The target is a DUF7006 family protein from Enterococcus casseliflavus.

Target sequence: MIEIVNNDVFDNAEAYFEYFDKKCVELGKYERNYKVVEEIKKICGEMLEAINAITPDTFFNSVSKILGYDARLQILIEMANEFPMLSSEQVIELSRKEYKSYSKELCGYFLKDVVPHSLYFSVN

Starting nanobody, numbered sequentially along the chain: EVQLQASGGGLVQAGGSLRLSCAASRSDRIPFLMGWYRQAPGKQRELVASILRSGYTSYPDSVKGRFAISRDNAENTVYLQMNSLKPEDTAVYYCNTKLLGSQEFWGQGTQVTVSS

All structures and binding outcomes here are computed predictions, not measurements.

## Variant 1: position 28

The edit is aspartate 28 to proline in the binder's CDR1, where the aspartate has no lasting target contact. The variant is a comparable predicted binder, so the starting design remains the running best. Proline only grazes target Tyr109, suggesting a peripheral position.

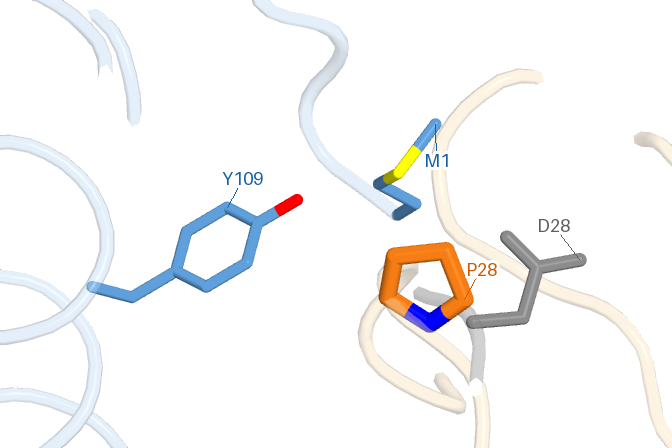
Aspartate 28 to proline near target Met1 and Tyr109, with the old side chain gray, the new one orange and target residues blue. Each close-up shows one of several predicted models, with close polar atoms joined by dashes; a bond that most other predictions lack is treated as absent in the text.

## Variant 2: position 54

In CDR2, serine 54 to asparagine replaces a residue that hydrogen-bonds to target Glu98 through both backbone and side chain. This variant is a much poorer predicted binder and is dropped. It has no reliable modelled placement. Asparagine can also donate hydrogen bonds, so the site probably depends on serine's small size and geometry.

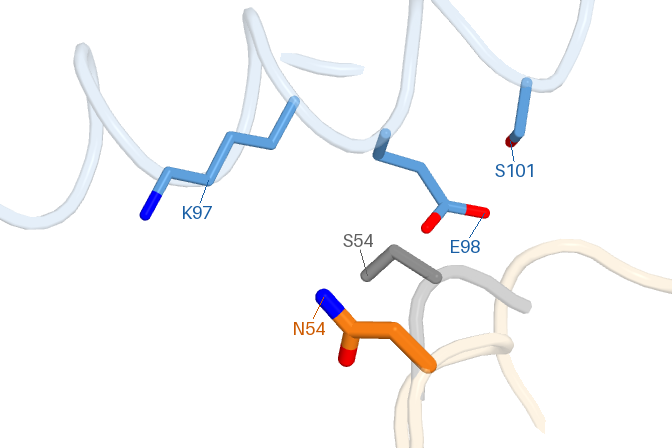
Serine 54 to asparagine beside target Lys97, Glu98 and Ser101.

## Variant 3: positions 32, 54 and 56

The edits are phenylalanine 32 to tyrosine, serine 54 to isoleucine and tyrosine 56 to arginine. Binder Phe32 lies against target Glu78, Met79 and Glu98, Ser54 bonds to Glu98, and Tyr56 covers Phe83 and Leu94. The result is a much poorer predicted binder, which is discarded. Its docking is uncertain. Losing the serine hydroxyl could suffice, though the other edits may contribute.

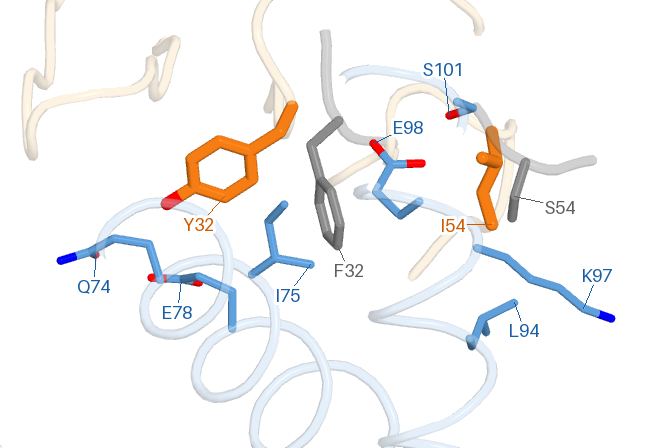
Phenylalanine 32 to tyrosine and serine 54 to isoleucine near target Ile75, Glu78 and Glu98.

## Variant 4: positions 29, 52 and 54

This variant combines arginine 29 to glycine, leucine 52 to glutamate and serine 54 to tyrosine. Binder Arg29 forms a salt bridge with target Glu3, Leu52 contacts Met79, Phe83 and Glu98, and Ser54 bonds to Glu98. It is a far poorer predicted binder and is set aside. No dependable complex emerges. Plausible causes include crowding at 54 and a negative charge placed against hydrophobic residues and another glutamate.

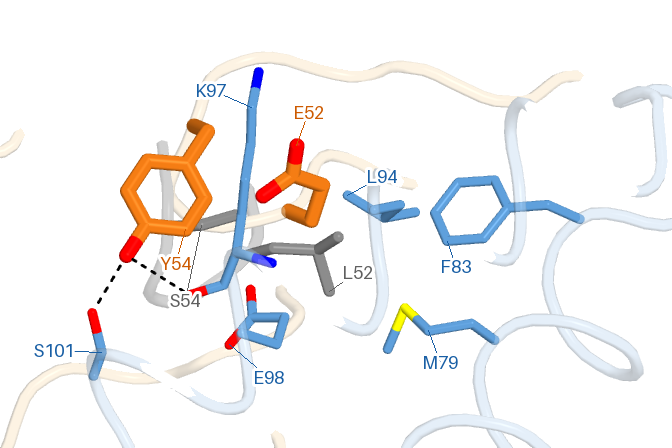
Serine 54 to tyrosine and leucine 52 to glutamate near target Met79, Phe83 and Glu98.

## Variant 5: positions 29, 30 and 54

Arginine 29 to serine and isoleucine 30 to lysine accompany serine 54 to asparagine. The original residues contact target Glu3, the Tyr102 and Glu105 pair, and Glu98, respectively. The variant is a much poorer predicted binder and is not kept. Its position on the target is unresolved, as with Asn54 alone, so it says little about the CDR1 edits.

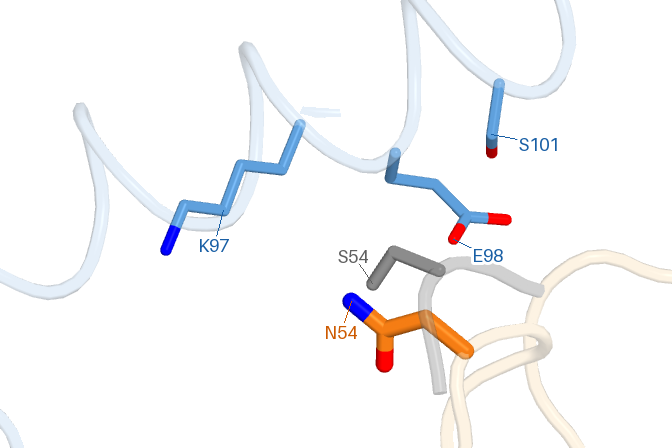
Serine 54 to asparagine, with target Lys97, Glu98 and Ser101.

## Variant 6: position 98

In the binder's CDR3, lysine 98 to arginine changes the salt-bridge partner of target Glu82. An equivalent predicted binder results, and the running best stands. Arginine keeps the bridge with less packing, while binder Leu100 loses target Val5. Either positive side chain appears to serve.

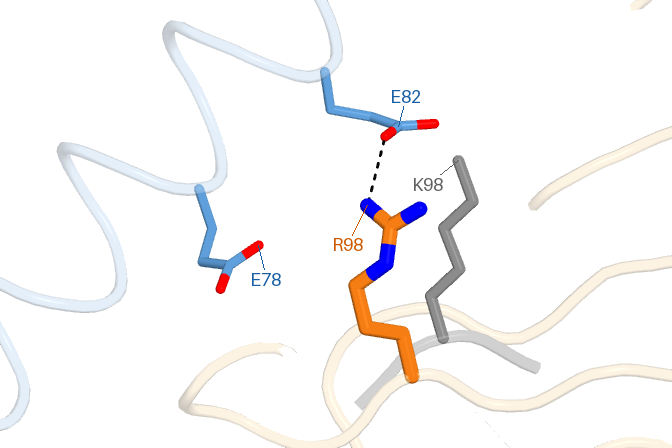
Lysine 98 to arginine beside target Glu78 and Glu82.

## Variant 7: position 53

The edit is arginine 53 to histidine in CDR2. The arginine forms a salt bridge with target Glu105, rests against Tyr102 and hydrogen-bonds to the Ser101 backbone, while its own backbone bonds to Glu98. The variant is a better predicted binder and becomes the running best.

Histidine keeps the Glu98 and Tyr102 contacts, fits against Ser101 and hydrogen-bonds to the Ser101 and Glu105 side chains. A compact polar ring probably suits this site better than a long, flexible cation. Elsewhere, binder Leu100 trades target Val5 for Gln74, and binder Lys98 loses packing against Glu82.

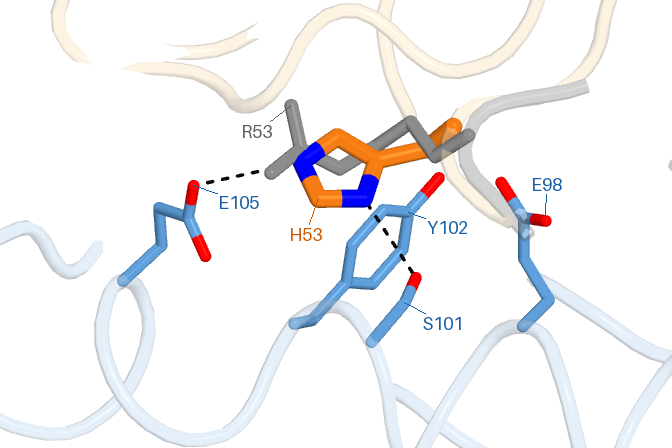
Arginine 53 to histidine among target Glu98, Ser101, Tyr102 and Glu105.

## Variant 8: position 29

Arginine 29 to asparagine alters a residue that, in the running best, only brushes target Tyr109. The variant is a similar predicted binder and is not adopted. Asparagine hydrogen-bonds to target Asn7 and the Asn6 backbone, and binder Pro31 and His53 gain backbone bonds. These contacts may simply replace bonds to water, bringing little net benefit.

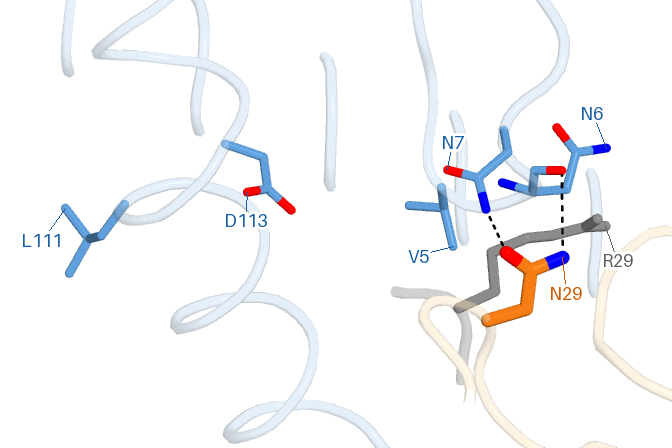
Arginine 29 to asparagine near target Val5, Asn6 and Asn7.

## Variant 9: position 101

The CDR3 edit glycine 101 to asparagine adds a side chain where the binder lightly contacts target Gln74 and Glu78. As a predicted binder it is about level with the running best, which stays. Asparagine reaches target Asn6 and binder Leu100 gains Tyr102, suggesting spare room but little to gain from filling it.

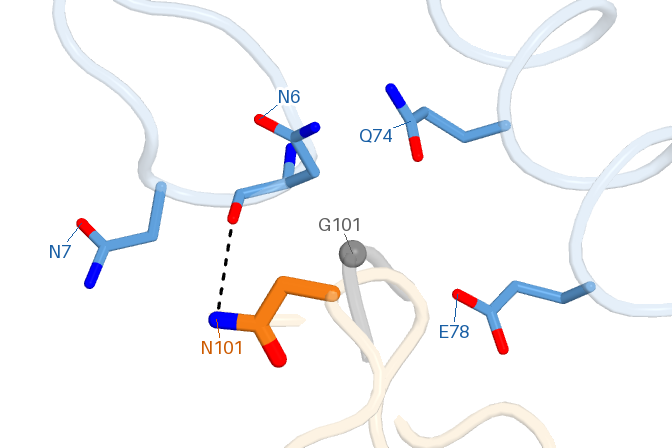
Glycine 101 to asparagine near target Asn6, Gln74 and Glu78.

## Variant 10: positions 28, 53 and 98

The edits are aspartate 28 to tyrosine, histidine 53 to phenylalanine and lysine 98 to tyrosine. Binder Asp28 skims target Tyr109 and Phe110, His53 bonds to Glu98, Ser101 and Glu105, and Lys98 pairs with Glu82. This is a much poorer predicted binder and is dropped. The model cannot place it with confidence. Phenylalanine lacks histidine's hydrogen-bonding nitrogens, a plausible cause, although either tyrosine could also interfere.

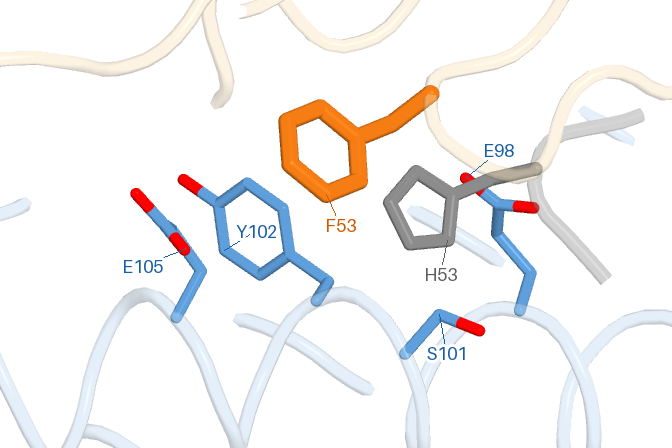
Histidine 53 to phenylalanine beside target Ser101, Tyr102 and Glu105.

## Variant 11: positions 32, 56 and 102

Here phenylalanine 32 to isoleucine joins tyrosine 56 to leucine and serine 102 to lysine. Binder Phe32 contacts target Glu78, Met79 and Glu98, Tyr56 covers Phe83 and Leu94, and Ser102 bonds to Glu78 through backbone and hydroxyl. The variant is a poorer predicted binder and is not retained.

The nanobody shifts: Ile32 meets target Ile75 and Tyr102, Leu56 keeps only Phe83, and Lys102 leaves Glu78 for Tyr19. Binder Leu100 also loses target Gln74 and Ile75. New contacts elsewhere apparently do not make up for these losses, and no single edit can be blamed.

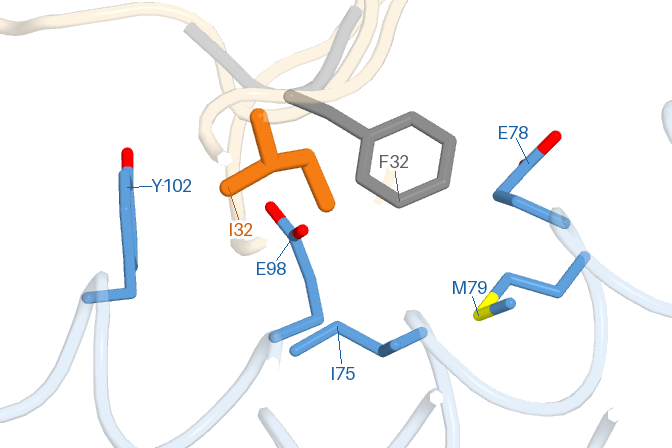
Phenylalanine 32 to isoleucine among target Ile75, Glu78, Met79 and Tyr102.

## Variant 12: position 102

Serine 102 to glycine removes a CDR3 hydroxyl that, together with the backbone, bonds to target Glu78. The outcome is a better predicted binder, which becomes the running best. Only the backbone bond remains, so the contacts do not explain the gain. Glycine may let the loop turn with less strain.

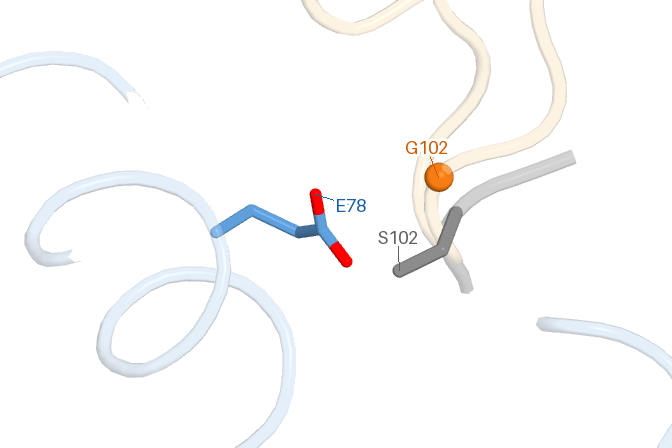
Serine 102 to glycine beside target Glu78.

## Variant 13: positions 28, 53 and 98

This variant carries aspartate 28 to threonine, histidine 53 to glutamine and lysine 98 to valine. Binder Asp28 grazes target Tyr109, His53 engages Glu98, Ser101, Tyr102 and Glu105, and Lys98 pairs with Glu82. It is a far poorer predicted binder and is discarded.

Thr28 stays peripheral, Val98 loses the salt bridge, and Gln53 loses target Ser101 while keeping its other partners. Binder Ile30 also loses target Glu105, and Phe32 trades Glu98 for Glu82. Either the lost bridge or the looser fit at 53 could be responsible.

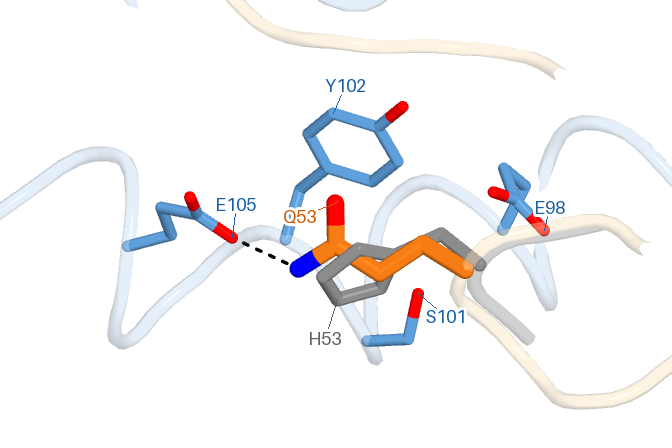
Histidine 53 to glutamine among target Glu98, Ser101, Tyr102 and Glu105.

## Variant 14: positions 28, 31 and 98

Aspartate 28 to threonine and lysine 98 to valine now come with proline 31 to isoleucine. Binder Asp28 grazes target Tyr109, Pro31 has no persistent contact, and Lys98 pairs with Glu82. The variant is a better predicted binder, and all three edits enter the running best.

Neither Thr28 nor Ile31 holds a target contact, and Val98 only skims Glu78, leaving the gain unexplained by contacts. The Glu82 salt bridge is dispensable here. This points to Gln53 as the likely problem in variant 13, though Ile31 also differs.

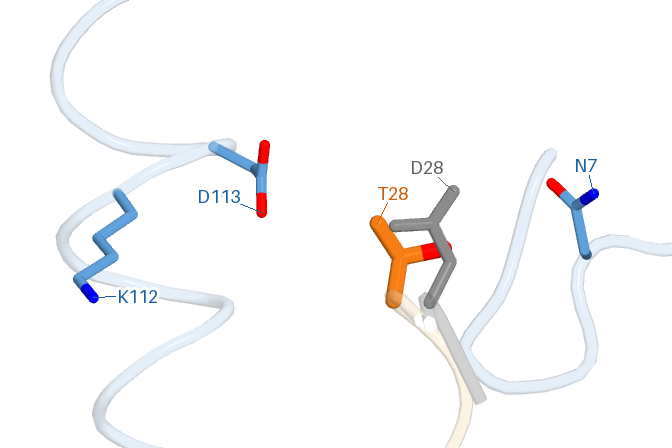
Aspartate 28 to threonine near target Asn7, Lys112 and Asp113.

## Variant 15: position 100

Leucine 100 to asparagine replaces a CDR3 residue nestled against target Gln74, Ile75 and Tyr102. A much poorer predicted binder results, and the edit is dropped. Asparagine bonds to the target's Ala71 backbone and keeps Gln74 and Tyr102, but loses Ile75. Binder Leu52 loses target Leu94, while Arg29 gains a salt bridge with Asp70. The new polar contacts probably cannot replace leucine's hydrophobic burial.

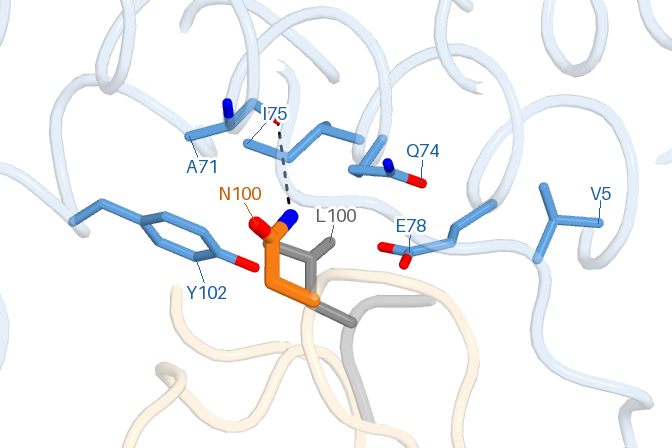
Leucine 100 to asparagine among target Ala71, Gln74, Ile75 and Tyr102.

## Variant 16: positions 29, 53 and 102

The edits are arginine 29 to leucine, histidine 53 to leucine and glycine 102 to asparagine. Binder Arg29 now contacts target Asn6 and Asn7, His53 bonds to Glu98, Ser101 and Glu105, and Gly102 bonds to Glu78. The variant is a much poorer predicted binder and is set aside.

Leu29 loses its contacts, while Asn102 keeps the backbone bond. Leu53 retains packing and the Glu98 bond, but no longer hydrogen-bonds to Ser101 or Glu105. That is a likely cause, though untested alone.

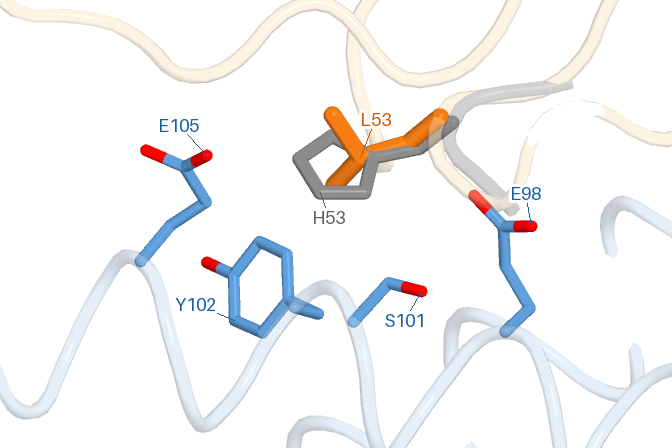
Histidine 53 to leucine beside target Ser101, Tyr102 and Glu105.

## Variant 17: positions 32, 56 and 58

Phenylalanine 32 to tyrosine accompanies tyrosine 56 to lysine and serine 58 to glycine. Binder Phe32 contacts target Glu78, Met79 and Glu98, Tyr56 covers Phe83 and Leu94, and Ser58 brushes Phe83. This is a far poorer predicted binder, so the running best stands. No trustworthy binding mode is found. An added hydroxyl may crowd position 32, and lysine probably suits the hydrophobic patch poorly, but the effects cannot be separated.

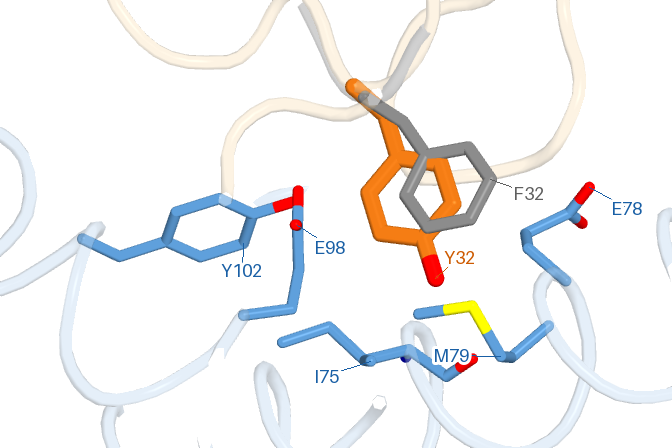
Phenylalanine 32 to tyrosine near target Glu78, Met79 and Glu98, with the variant laid onto the earlier design's pose.

## What the predictions favor

The overall best is variant 14, a far better predicted binder than the start, with a confidently modelled interface. Its changed residues are Thr28, Ile31, His53, Val98 and Gly102.

Final sequence: EVQLQASGGGLVQAGGSLRLSCAASRSTRIIFLMGWYRQAPGKQRELVASILHSGYTSYPDSVKGRFAISRDNAENTVYLQMNSLKPEDTAVYYCNTVLLGGQEFWGQGTQVTVSS

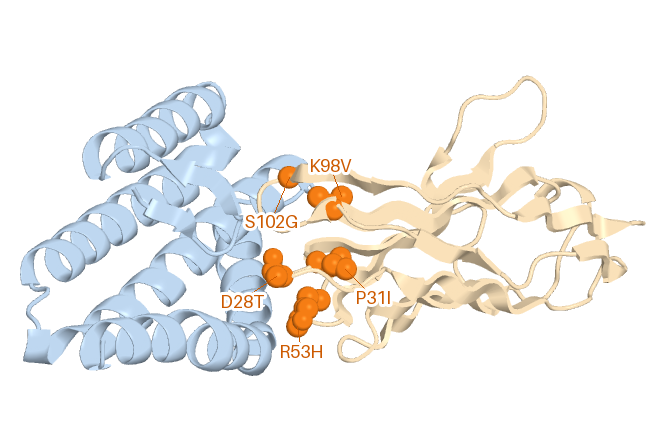
The final complex, with the target pale blue, the binder pale orange and side chains that differ from the start as orange spheres.

The predictions favor hydrophobic cover of the target's helices, combined with precise hydrogen bonds to its glutamates. The clearest evidence comes from single edits. Binder position 54 favors a small hydroxyl for target Glu98, and 53 favors histidine's polar ring against Ser101, Tyr102 and Glu105. Position 100 favors a hydrophobic side chain against Ile75 and Tyr102, and 102 favors glycine, whose backbone bonds to Glu78.

Binder Phe32, Leu52 and Tyr56 cover the surface around target Met79, Phe83 and Leu94, and Ile30 meets Tyr102. They appear worth keeping, although they were changed only in combinations. Binder positions 28, 29 and 101 tolerate the single edits tried, and 98 need not be charged.

The predictions argue against enlarging position 54, making 100 polar and, less certainly, replacing His53 or putting charges on the hydrophobic patch. Although the site is rich in glutamate, they give no reason to add salt bridges at the expense of fit.